# Antibody Fv design against sulfur carrier protein ThiS

Target, ThiS from Thermodesulfobacteriota: MIVILNGGEVELAGAATLLSLLEGRGISPEVVVAELNGHIVPGSDFGTTALNDGDHLEVLRFVGGG

Starting Fv, numbered sequentially along each chain: VH: QVQLQESGPGLVKPSETLSLTCTVSGGSEKHRIKIDGWIRQPPGKGLEWIGSILSARSTSYNPSLKSRVTISVDTSKNQFSLKMNSMTAADTAVYYCARFSLLSVRESDFSFRLYVKYWGQGTLVTVSS VL: QSALTQPPSVSGAPGQRVAISCTGSSANIGADNAVHWYQQLPRTAPKLLIYGNDKRPSGVPDRFSGSQSGTSASLVITGLQPEDEADYFCQSFEDGAGSLVFGTGTKVTVL

The two are predicted to dock like this:
């Protein structure tokens, strides 16, 4: 499937969730804020939030330098 | 279209805590990611970023202020707040609330860069006995 | 927090061109972090003037332009007008510290 992630097209495996997307990139769900199709997804819902073809995702995190 | 208004006391005693609230009106979309924060300007001087908050979830603070600053959000009231402990005369400034916009998001780690889209009108806070 | 360096003041007659420099380092402008510019009219809040080095928001006249090269940026005002008399601040991001950094500010005087 194809999703729009932060304005860019990304190809995903067929049965993807928001959590599996983050885990595939090695990013902890507790440090991100995500918006799916114009709605913020609570972090506790990432594992049950299925992604579909044509979905629009915004995924952001603060990254400190130390 | 988006309007930001600061509210809070204009006079704070040394060693006490400043509390400011910013009320957001107009153009605001429920359920969207928002990045808001605070910037201050001592009289006749330059601008200093205090900190930012990402949709009530995570914060980033100016390292020089981090130990005494807390920014929080009340989504039910379209408000966000600044709390700054241990105020001194050096903290006398105009305090602006701000709404930031994204310039860019890095694909590798979802880090991002910001600019200030909307400024509040500013509120003078004087620290004096 | 580091500041970006700007000249304290520049001046010009109506219709002239003025330029304001914004000098940073390899940790901010030189790390490919964009520069933004704000105009602060006397006794008012700042207002966004230029973002992303060279982009003008709606309502900002095209006589304002921005550019970036290396560790520095520049704001140029052509056709200087009396209402342009204000303080101008640049802003970027400081890698490492993870913070927004502002320039020291430039007062533009219209003669």
């Amino acid at each position: 499937m194809i999703v729009i992630l932060n304005g860019g097209e990304v190809e995903l495996a067929g049965a993807a969730t928001l959590l599996s997307l983050l885990e595939g990139r090695g990013i902890s769900p507790e440090v991100v804020v995500a918006e799916l199709n114009g709605h913020i997804v609570p972090g506790s819902d990432f594992g049950t939030t299925a992604l579909n073809d044509g979905d629009h995702l915004e995924v952001l995190r603060f990254v400190g330098g130390g | 279209q988006v309007q930001l208004q600061e509210s809070g006391p204009g006079l704070v005693k040394p060693s006490e805590t400043l509390s400011l609230t910013c009320t957001v009106s107009g153009g605001s979309e429920k359920h969207r990611i928002k990045i808001d924060g605070w910037i201050r300007q001592p009289p006749g001087k330059g601008l200093e970023w205090i900190g930012s908050i990402l949709s009530a979830r995570s914060t980033s603070y100016n390292p020089s202020l981090k130990s005494r600053v807390t920014i929080s959000v009340d989504t039910s009231k379209n408000q966000f707040s600044l709390k700054m402990n241990s105020m001194t005369a050096a903290d006398t400034a105009v305090y602006y609330c701000a709404r930031f916009s994204l310039l860019s998001v890095r694909e590798s780690d979802f880090s991002f860069r910001l600019y200030v889209k909307y400024w509040g009108q500013g509120t003078l806070v004087t620290v004096s006995s | 927090q580091s500041a970006l360096t700007q000249p304290p003041s520049v001046s010009g007659a109506p219709g002239q061109r003025v330029a304001i420099s914004c000098t940073g380092s390899s940790a901010n402008i030189g790390a490919d972090n964009a520069v933004h510019w704000y105009q602060q009219l006397p006794r008012t809040a700042p207002k966004l003037l230029i973002y992303g080095n060279d982009k003008r928001p709606s309502g900002v006249p095209d006589r304002f332009s921005g550019s970036q090269s290396g560790t520095s940026a520049s704001l140029v005002i052509t056709g200087l007008q009396p209402e342009d008399e204000a303080d101008y601040f640049c802003q970027s991001f400081e890698d490492g510290a993870g913070s927004l950094v502002f320039g020291t500010g430039t007062k533009v005087t219209v003669l």

All structures and binding outcomes here, however plausible, are computed predictions rather than measurements.

## The tip of CDR-H3

The first variant changes VH Asp109 to Glu and ranks far worse than the starting design, which serves as the template. Asp109 has a backbone hydrogen bond with target Arg61, whereas the variant cannot be placed reliably on ThiS. Glu keeps the charge and adds a methylene, so negative charge alone is apparently not enough here.

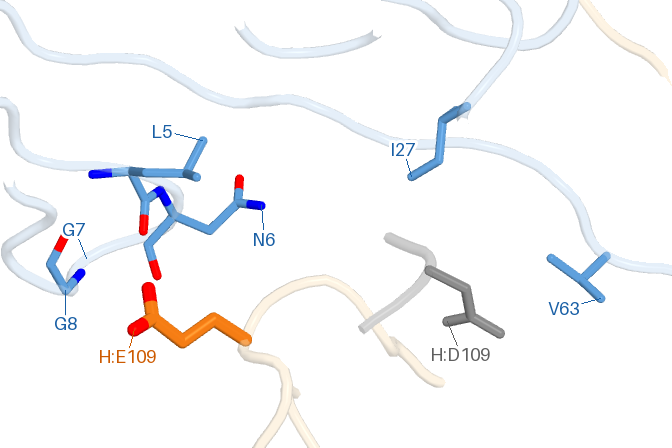
VH Asp109 (gray) to Glu (orange), overlaid on the template's pose, with target residues including Asn6, Ile27 and Val63 in blue. The close-ups each come from a single predicted structure, whose polar contacts are dashed; the discussion ignores those that don't recur across predictions.

Combining VH Ile53 to Thr in CDR-H2 with VH Phe110 to Ile ranks far worse. Ile53 only grazes target Phe62, but Phe110 lies against target Leu5, Arg25, Ile27, Val59 and Leu60, and its backbone hydrogen-bonds to that of Arg61. The variant has no dependable pose. Removing the ring from this largely hydrophobic patch is the likelier cause, though the two substitutions are not separated.

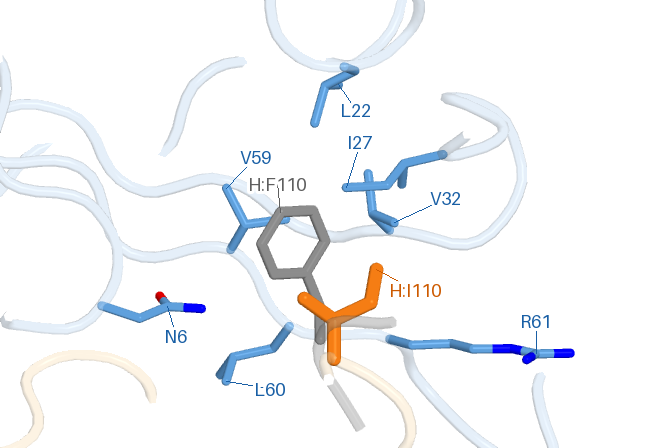
VH Phe110 to Ile, with target Leu22, Ile27, Val59, Leu60 and Arg61.

VH Phe110 to Lys, on its own, also ranks far worse. No convincing complex is predicted, plausibly because a flexible, charged side chain is a poor match for the nonpolar surface that the ring covers.

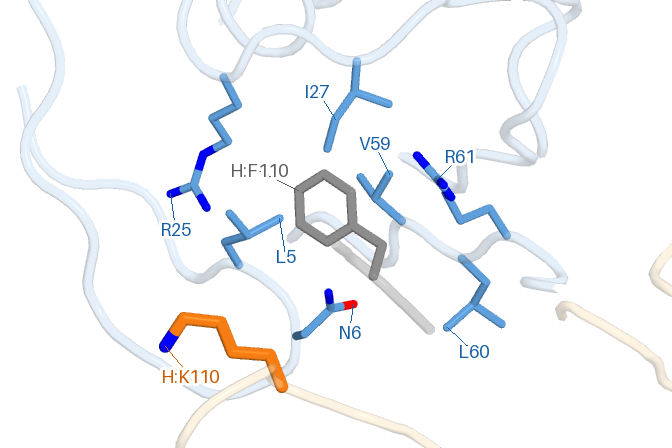
VH Phe110 to Lys, overlaid on the template's pose near target Leu5, Arg25, Ile27 and Val59.

Changing VH Asp109 to Gly gives a variant that ranks far worse. Its position on ThiS is uncertain, so the fate of the hydrogen bond with target Arg61 is unknown. Taken with the Glu result, this suggests that the particular length and shape of Asp help organize the loop.

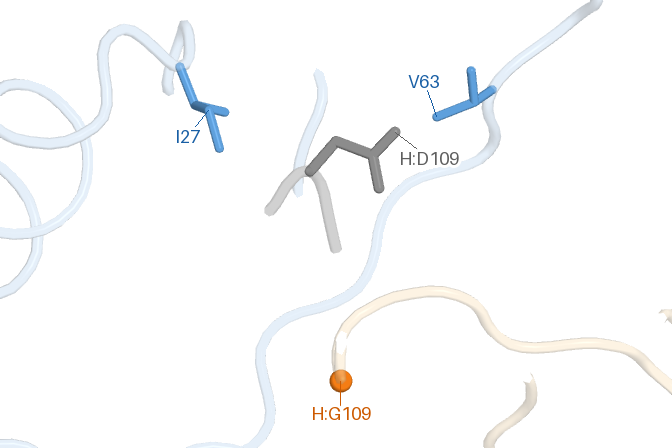
VH Asp109 to Gly, overlaid on the template's pose beside target Ile27 and Val63.

With VH Phe110 to Met and VL Gly98 to Phe, the design ranks about the same, and neither substitution is kept. Met110 retains target Ile27, Val59 and the backbone bond to Arg61, which it also leans against, but gives up Leu5, Arg25 and Leu60. In CDR-L3, Phe98 reaches target Phe62, where Gly had no steady contact. Met may be an adequate hydrophobic stand-in, or the new VL contact may offset a loss.

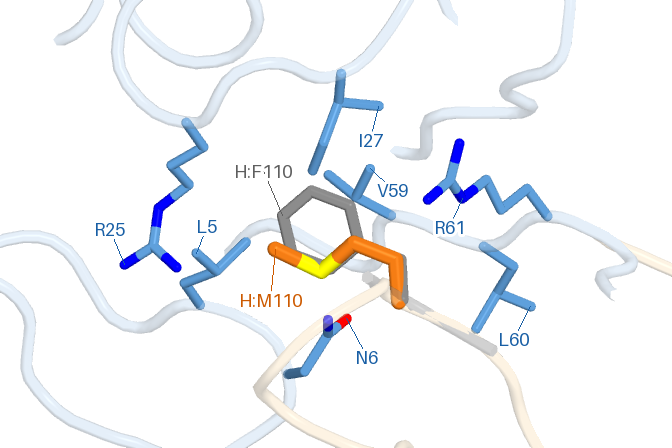
VH Phe110 to Met, with target Leu5, Ile27, Val59 and Arg61.

VH Phe110 to Glu ranks far worse. As with Lys, the ring's packing gives way to an unresolved binding mode, suggesting that this patch accepts neither charge.

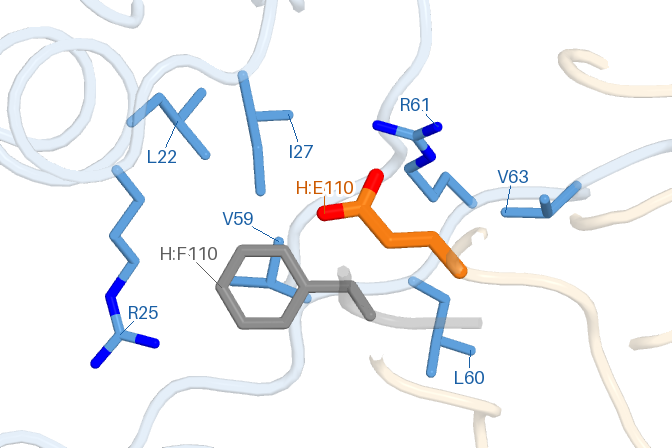
VH Phe110 to Glu, overlaid on the template's pose near target Leu22, Arg25, Ile27 and Val59.

## CDR-H2 and CDR-H3 around target Leu60 and Phe62

VH Leu102 to Tyr ranks better and becomes the template. Both side chains rest on target Leu60. Elsewhere, VH Asp109 gains a salt bridge with target Arg61, VH Ile35 meets target Phe62, and VL Phe93 meets target Val63. Meanwhile VH His31 lets go of target His39 and Ile40, and VH Arg32 loses its salt bridge with target Glu35. The benefit may come from the larger ring reseating the interface, since its own contact partner is unchanged.

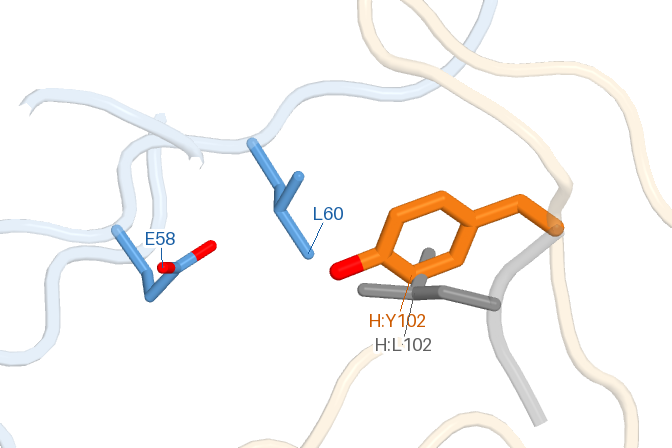
VH Leu102 to Tyr, with target Glu58 and Leu60.

The ranking is essentially unchanged by VH Ser58 to Val in CDR-H2, so the template stands. Either residue touches target Phe62, and Val reaches nothing further. VL Asp95 picks up target Val63, while VH Ile33 loses its backbone hydrogen bond with target Glu35.

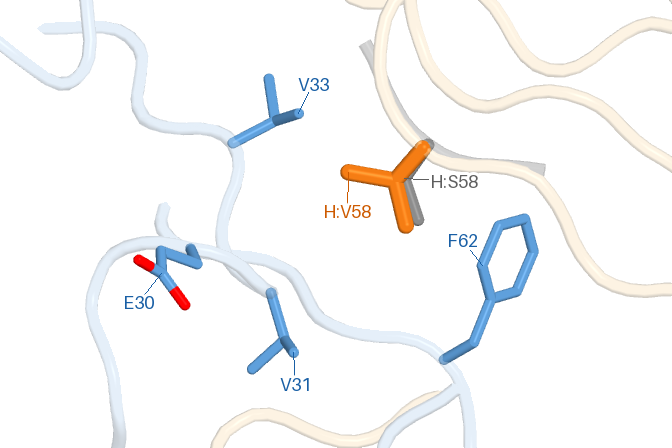
VH Ser58 to Val, with target Glu30, Val31, Val33 and Phe62.

A variant pairing VH Leu54 to Val with VH Phe112 to His ranks far worse. The shorter Val54 keeps target Val33 and Phe62 but no longer reaches Leu60. His112 hydrogen-bonds to the backbone of target Arg61, in place of the packing that Phe makes along Leu60, Arg61 and Phe62. The salt bridge from VH Asp109 also disappears. Thinner hydrophobic cover probably explains the drop, but neither substitution can be blamed individually.

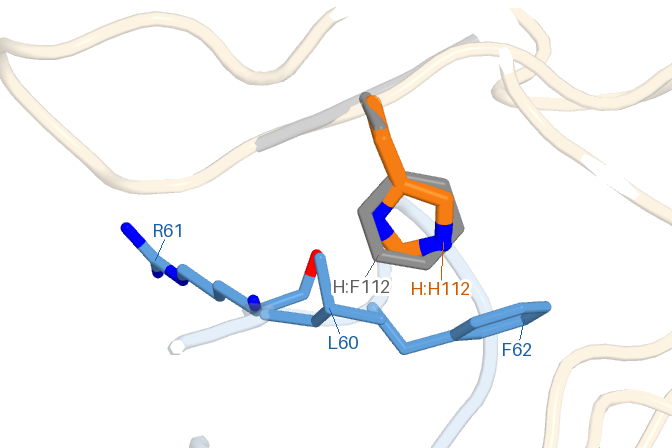
VH Phe112 to His, with target Leu60, Arg61 and Phe62.

VH Ser58 to Phe together with VH Leu103 to Ile ranks better, and both enter the template. Where Ser58 meets only target Phe62, the ring also spreads over Val31, Val32 and Val33. Position 103 has no lasting target contact before or after. Other contacts shift, with VH Glu107 gaining target Leu5 and Val10, and VH Ile35 and Ser52 leaving target Phe62. The reach of Phe58, which Val lacked, is an appealing explanation, although Ile103 could contribute indirectly.

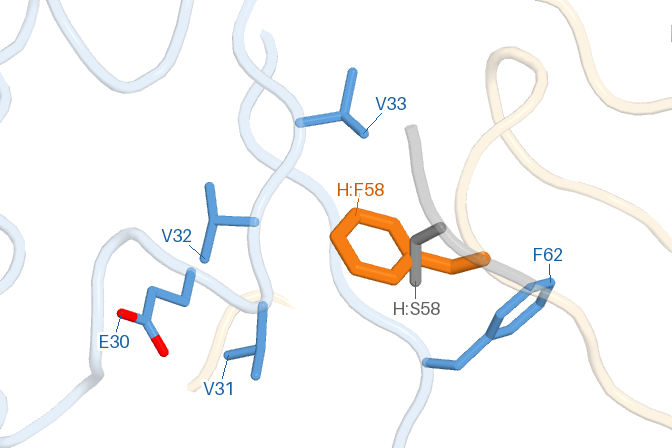
VH Ser58 to Phe, with target Val31, Val32, Val33 and Phe62.

With VH Ser104 to Phe the design ranks better, and this substitution is carried forward. Ser only brushes target Asn6, whereas Phe settles against both Asn6 and Leu60. VH Tyr102 now touches target Glu58 and VH Asp109 forms a salt bridge with target Arg61, though VH Leu54 leaves target Leu60. The ring seems to fill space that the small, polar Ser leaves open.

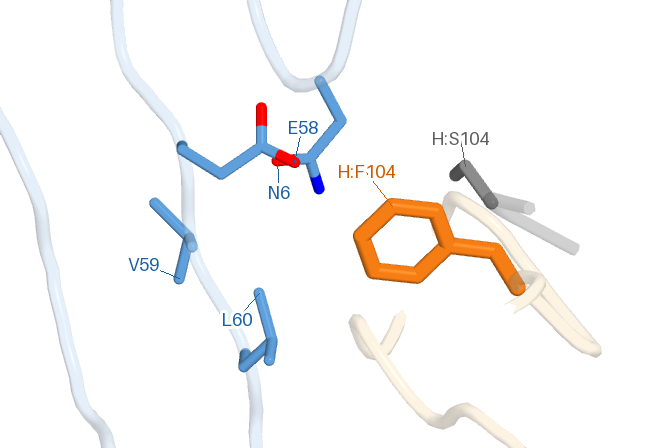
VH Ser104 to Phe, with target Asn6, Glu58, Val59 and Leu60.

VH Phe112 to Leu ranks worse and is dropped. Leu holds on to target Leu60 but not Arg61. Backbone hydrogen bonds from VH Glu107 to target Arg25 and from VH Asp109 to target Arg61 are also lost, alongside some new packing elsewhere. Hydrophobicity alone appears insufficient, and the broad ring may help seat the neighboring loop.

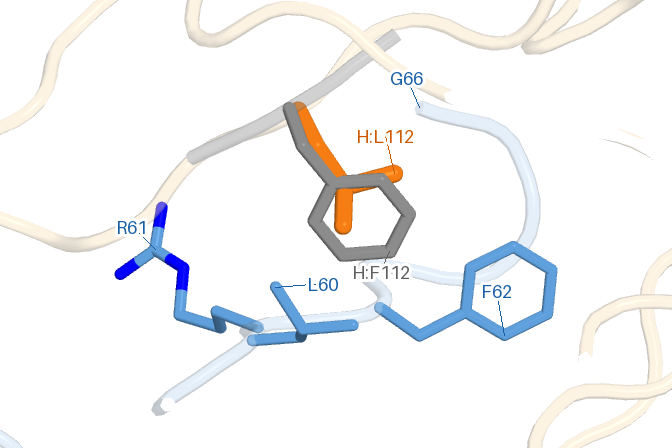
VH Phe112 to Leu, with target Leu60, Arg61, Phe62 and Gly66.

## The VL loops, CDR-H1 and CDR-H3

In CDR-L3, VL Leu100 to Asn ranks about level with the template and is not adopted. Neither residue engages ThiS consistently. VH Ser111 gains a hydrogen bond to target Arg61 and VH Phe110 loses touch with target Leu60, with no evident net effect.

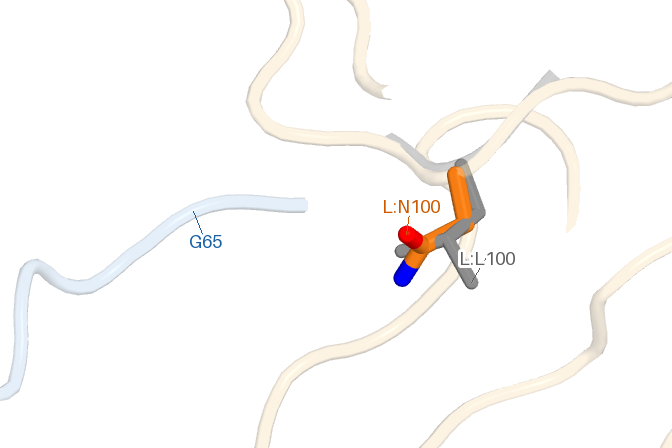
VL Leu100 to Asn, with target Gly65.

Next door, VL Ser99 to Leu makes no real difference to the ranking, and the template stays. Neither Ser nor Leu has a steady partner on the target, so the added hydrophobic surface presumably goes unused.

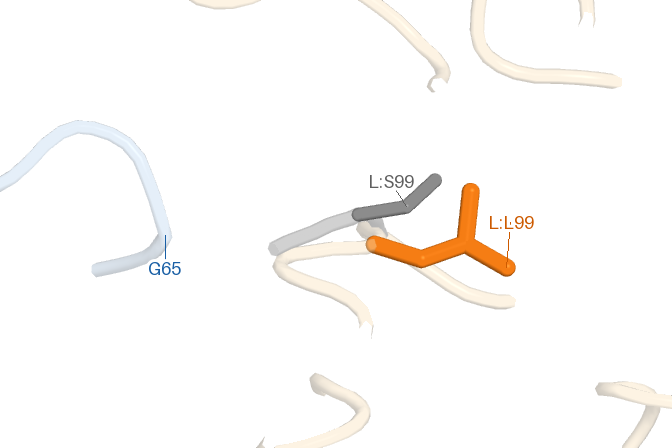
VL Ser99 to Leu, with target Gly65.

VH Ile33 to Asn in CDR-H1, combined with VH Phe110 to Ile, ranks far worse. Asn33 keeps target Val33, Ile40 and the backbone bond with Glu35, and adds another hydrogen bond to Glu35, but loses packing against Glu35, Glu58 and Leu60. Ile110 touches target Ile27, Val59 and Arg61, without the ring's contacts to Leu5, Leu22, Arg25 and Leu60 or the backbone bond to Arg61. VH His31 and Arg32 recover their original polar contacts, which apparently cannot compensate. Either substitution could be responsible.

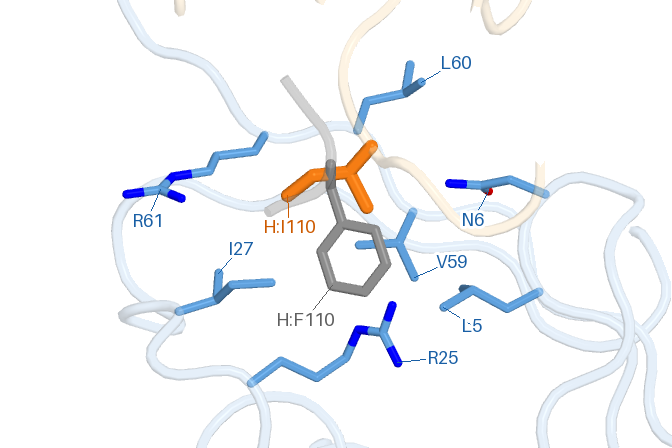
VH Phe110 to Ile, with target Leu5, Arg25, Ile27, Val59 and Arg61.

The variant with VL Asn33 to Thr in CDR-L1 ranks about the same and is set aside. This position makes no stable contact in either form, and a hydrogen bond gained between VH Ser111 and target Arg61 again brings no clear benefit.

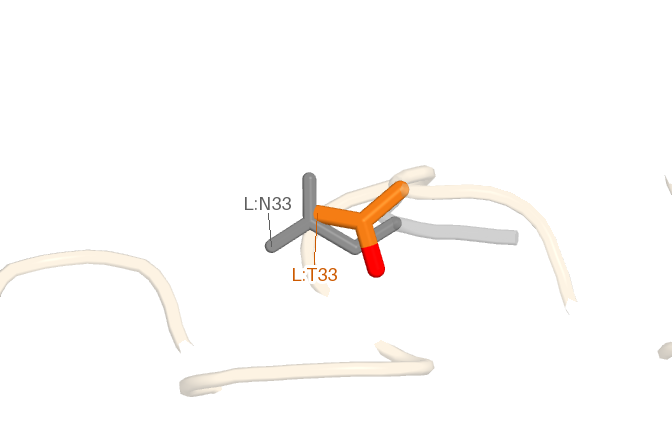
VL Asn33 to Thr, with no target residue near enough to draw.

VH Lys30 to His in CDR-H1 ranks on a par with the template, which is retained. Both residues merely skim target Glu35, so the charge of Lys probably contributes little.

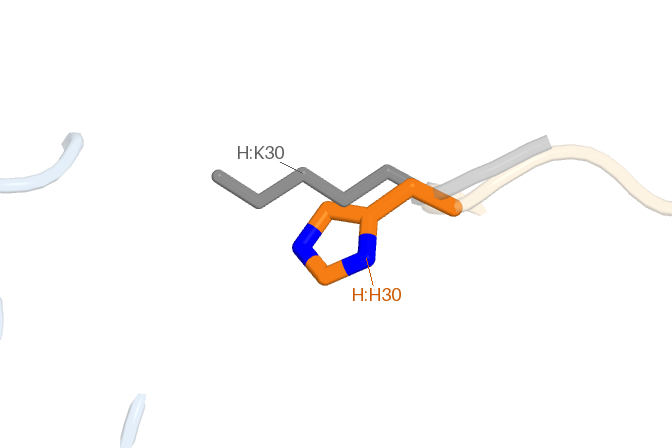
VH Lys30 to His, with no target residue within drawing range.

## The whole interface

The best design overall carries VH Ser58 to Phe, Leu102 to Tyr, Leu103 to Ile and Ser104 to Phe, with VL unchanged. It ranks far better than the start, and its interface is predicted with confidence.

Final design: VH: QVQLQESGPGLVKPSETLSLTCTVSGGSEKHRIKIDGWIRQPPGKGLEWIGSILSARFTSYNPSLKSRVTISVDTSKNQFSLKMNSMTAADTAVYYCARFSYIFVRESDFSFRLYVKYWGQGTLVTVSS VL: QSALTQPPSVSGAPGQRVAISCTGSSANIGADNAVHWYQQLPRTAPKLLIYGNDKRPSGVPDRFSGSQSGTSASLVITGLQPEDEADYFCQSFEDGAGSLVFGTGTKVTVL

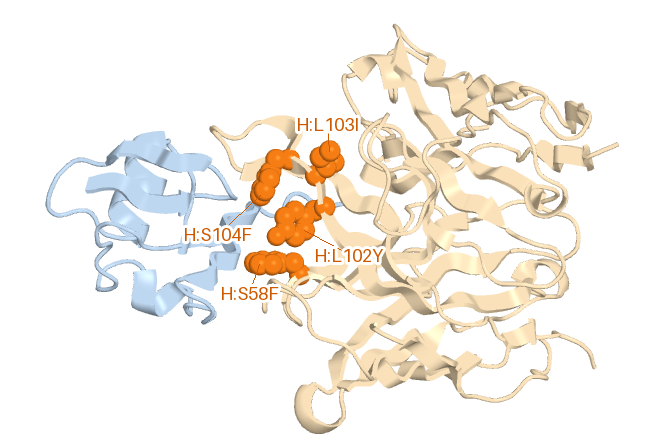
The final complex, with ThiS pale blue, the Fv pale orange and side chains that differ from the start as orange spheres.

The predictions favor aromatic cover of the hydrophobic surface of ThiS, supplied mainly by VH. Phe110 occupies the patch formed by target Leu5, Leu22, Ile27 and Val59 while pairing with the backbone of Arg61. VH Tyr102, Phe104 and Phe112 surround target Leu60, and the Tyr also hydrogen-bonds to target Glu58. At VH 109, Asp is preferred to Glu or Gly and makes a salt bridge with target Arg61.

VH Phe58 spans target Val31, Val33 and Phe62, with aliphatic VH Ile33 and Leu54 also covering target Val33. These residues look favorable too, although the evidence for each comes from paired substitutions.

The predictions disfavor either charge at VH 110 and Leu at VH 112. Variants containing Ile110 or His112 also rank far worse, always alongside another substitution, and new hydrogen bonds do not rescue those that shed hydrophobic packing. The substitutions tried at the periphery, at VH 30 and VL 33, 99 and 100, offer no clear gain in predicted binding.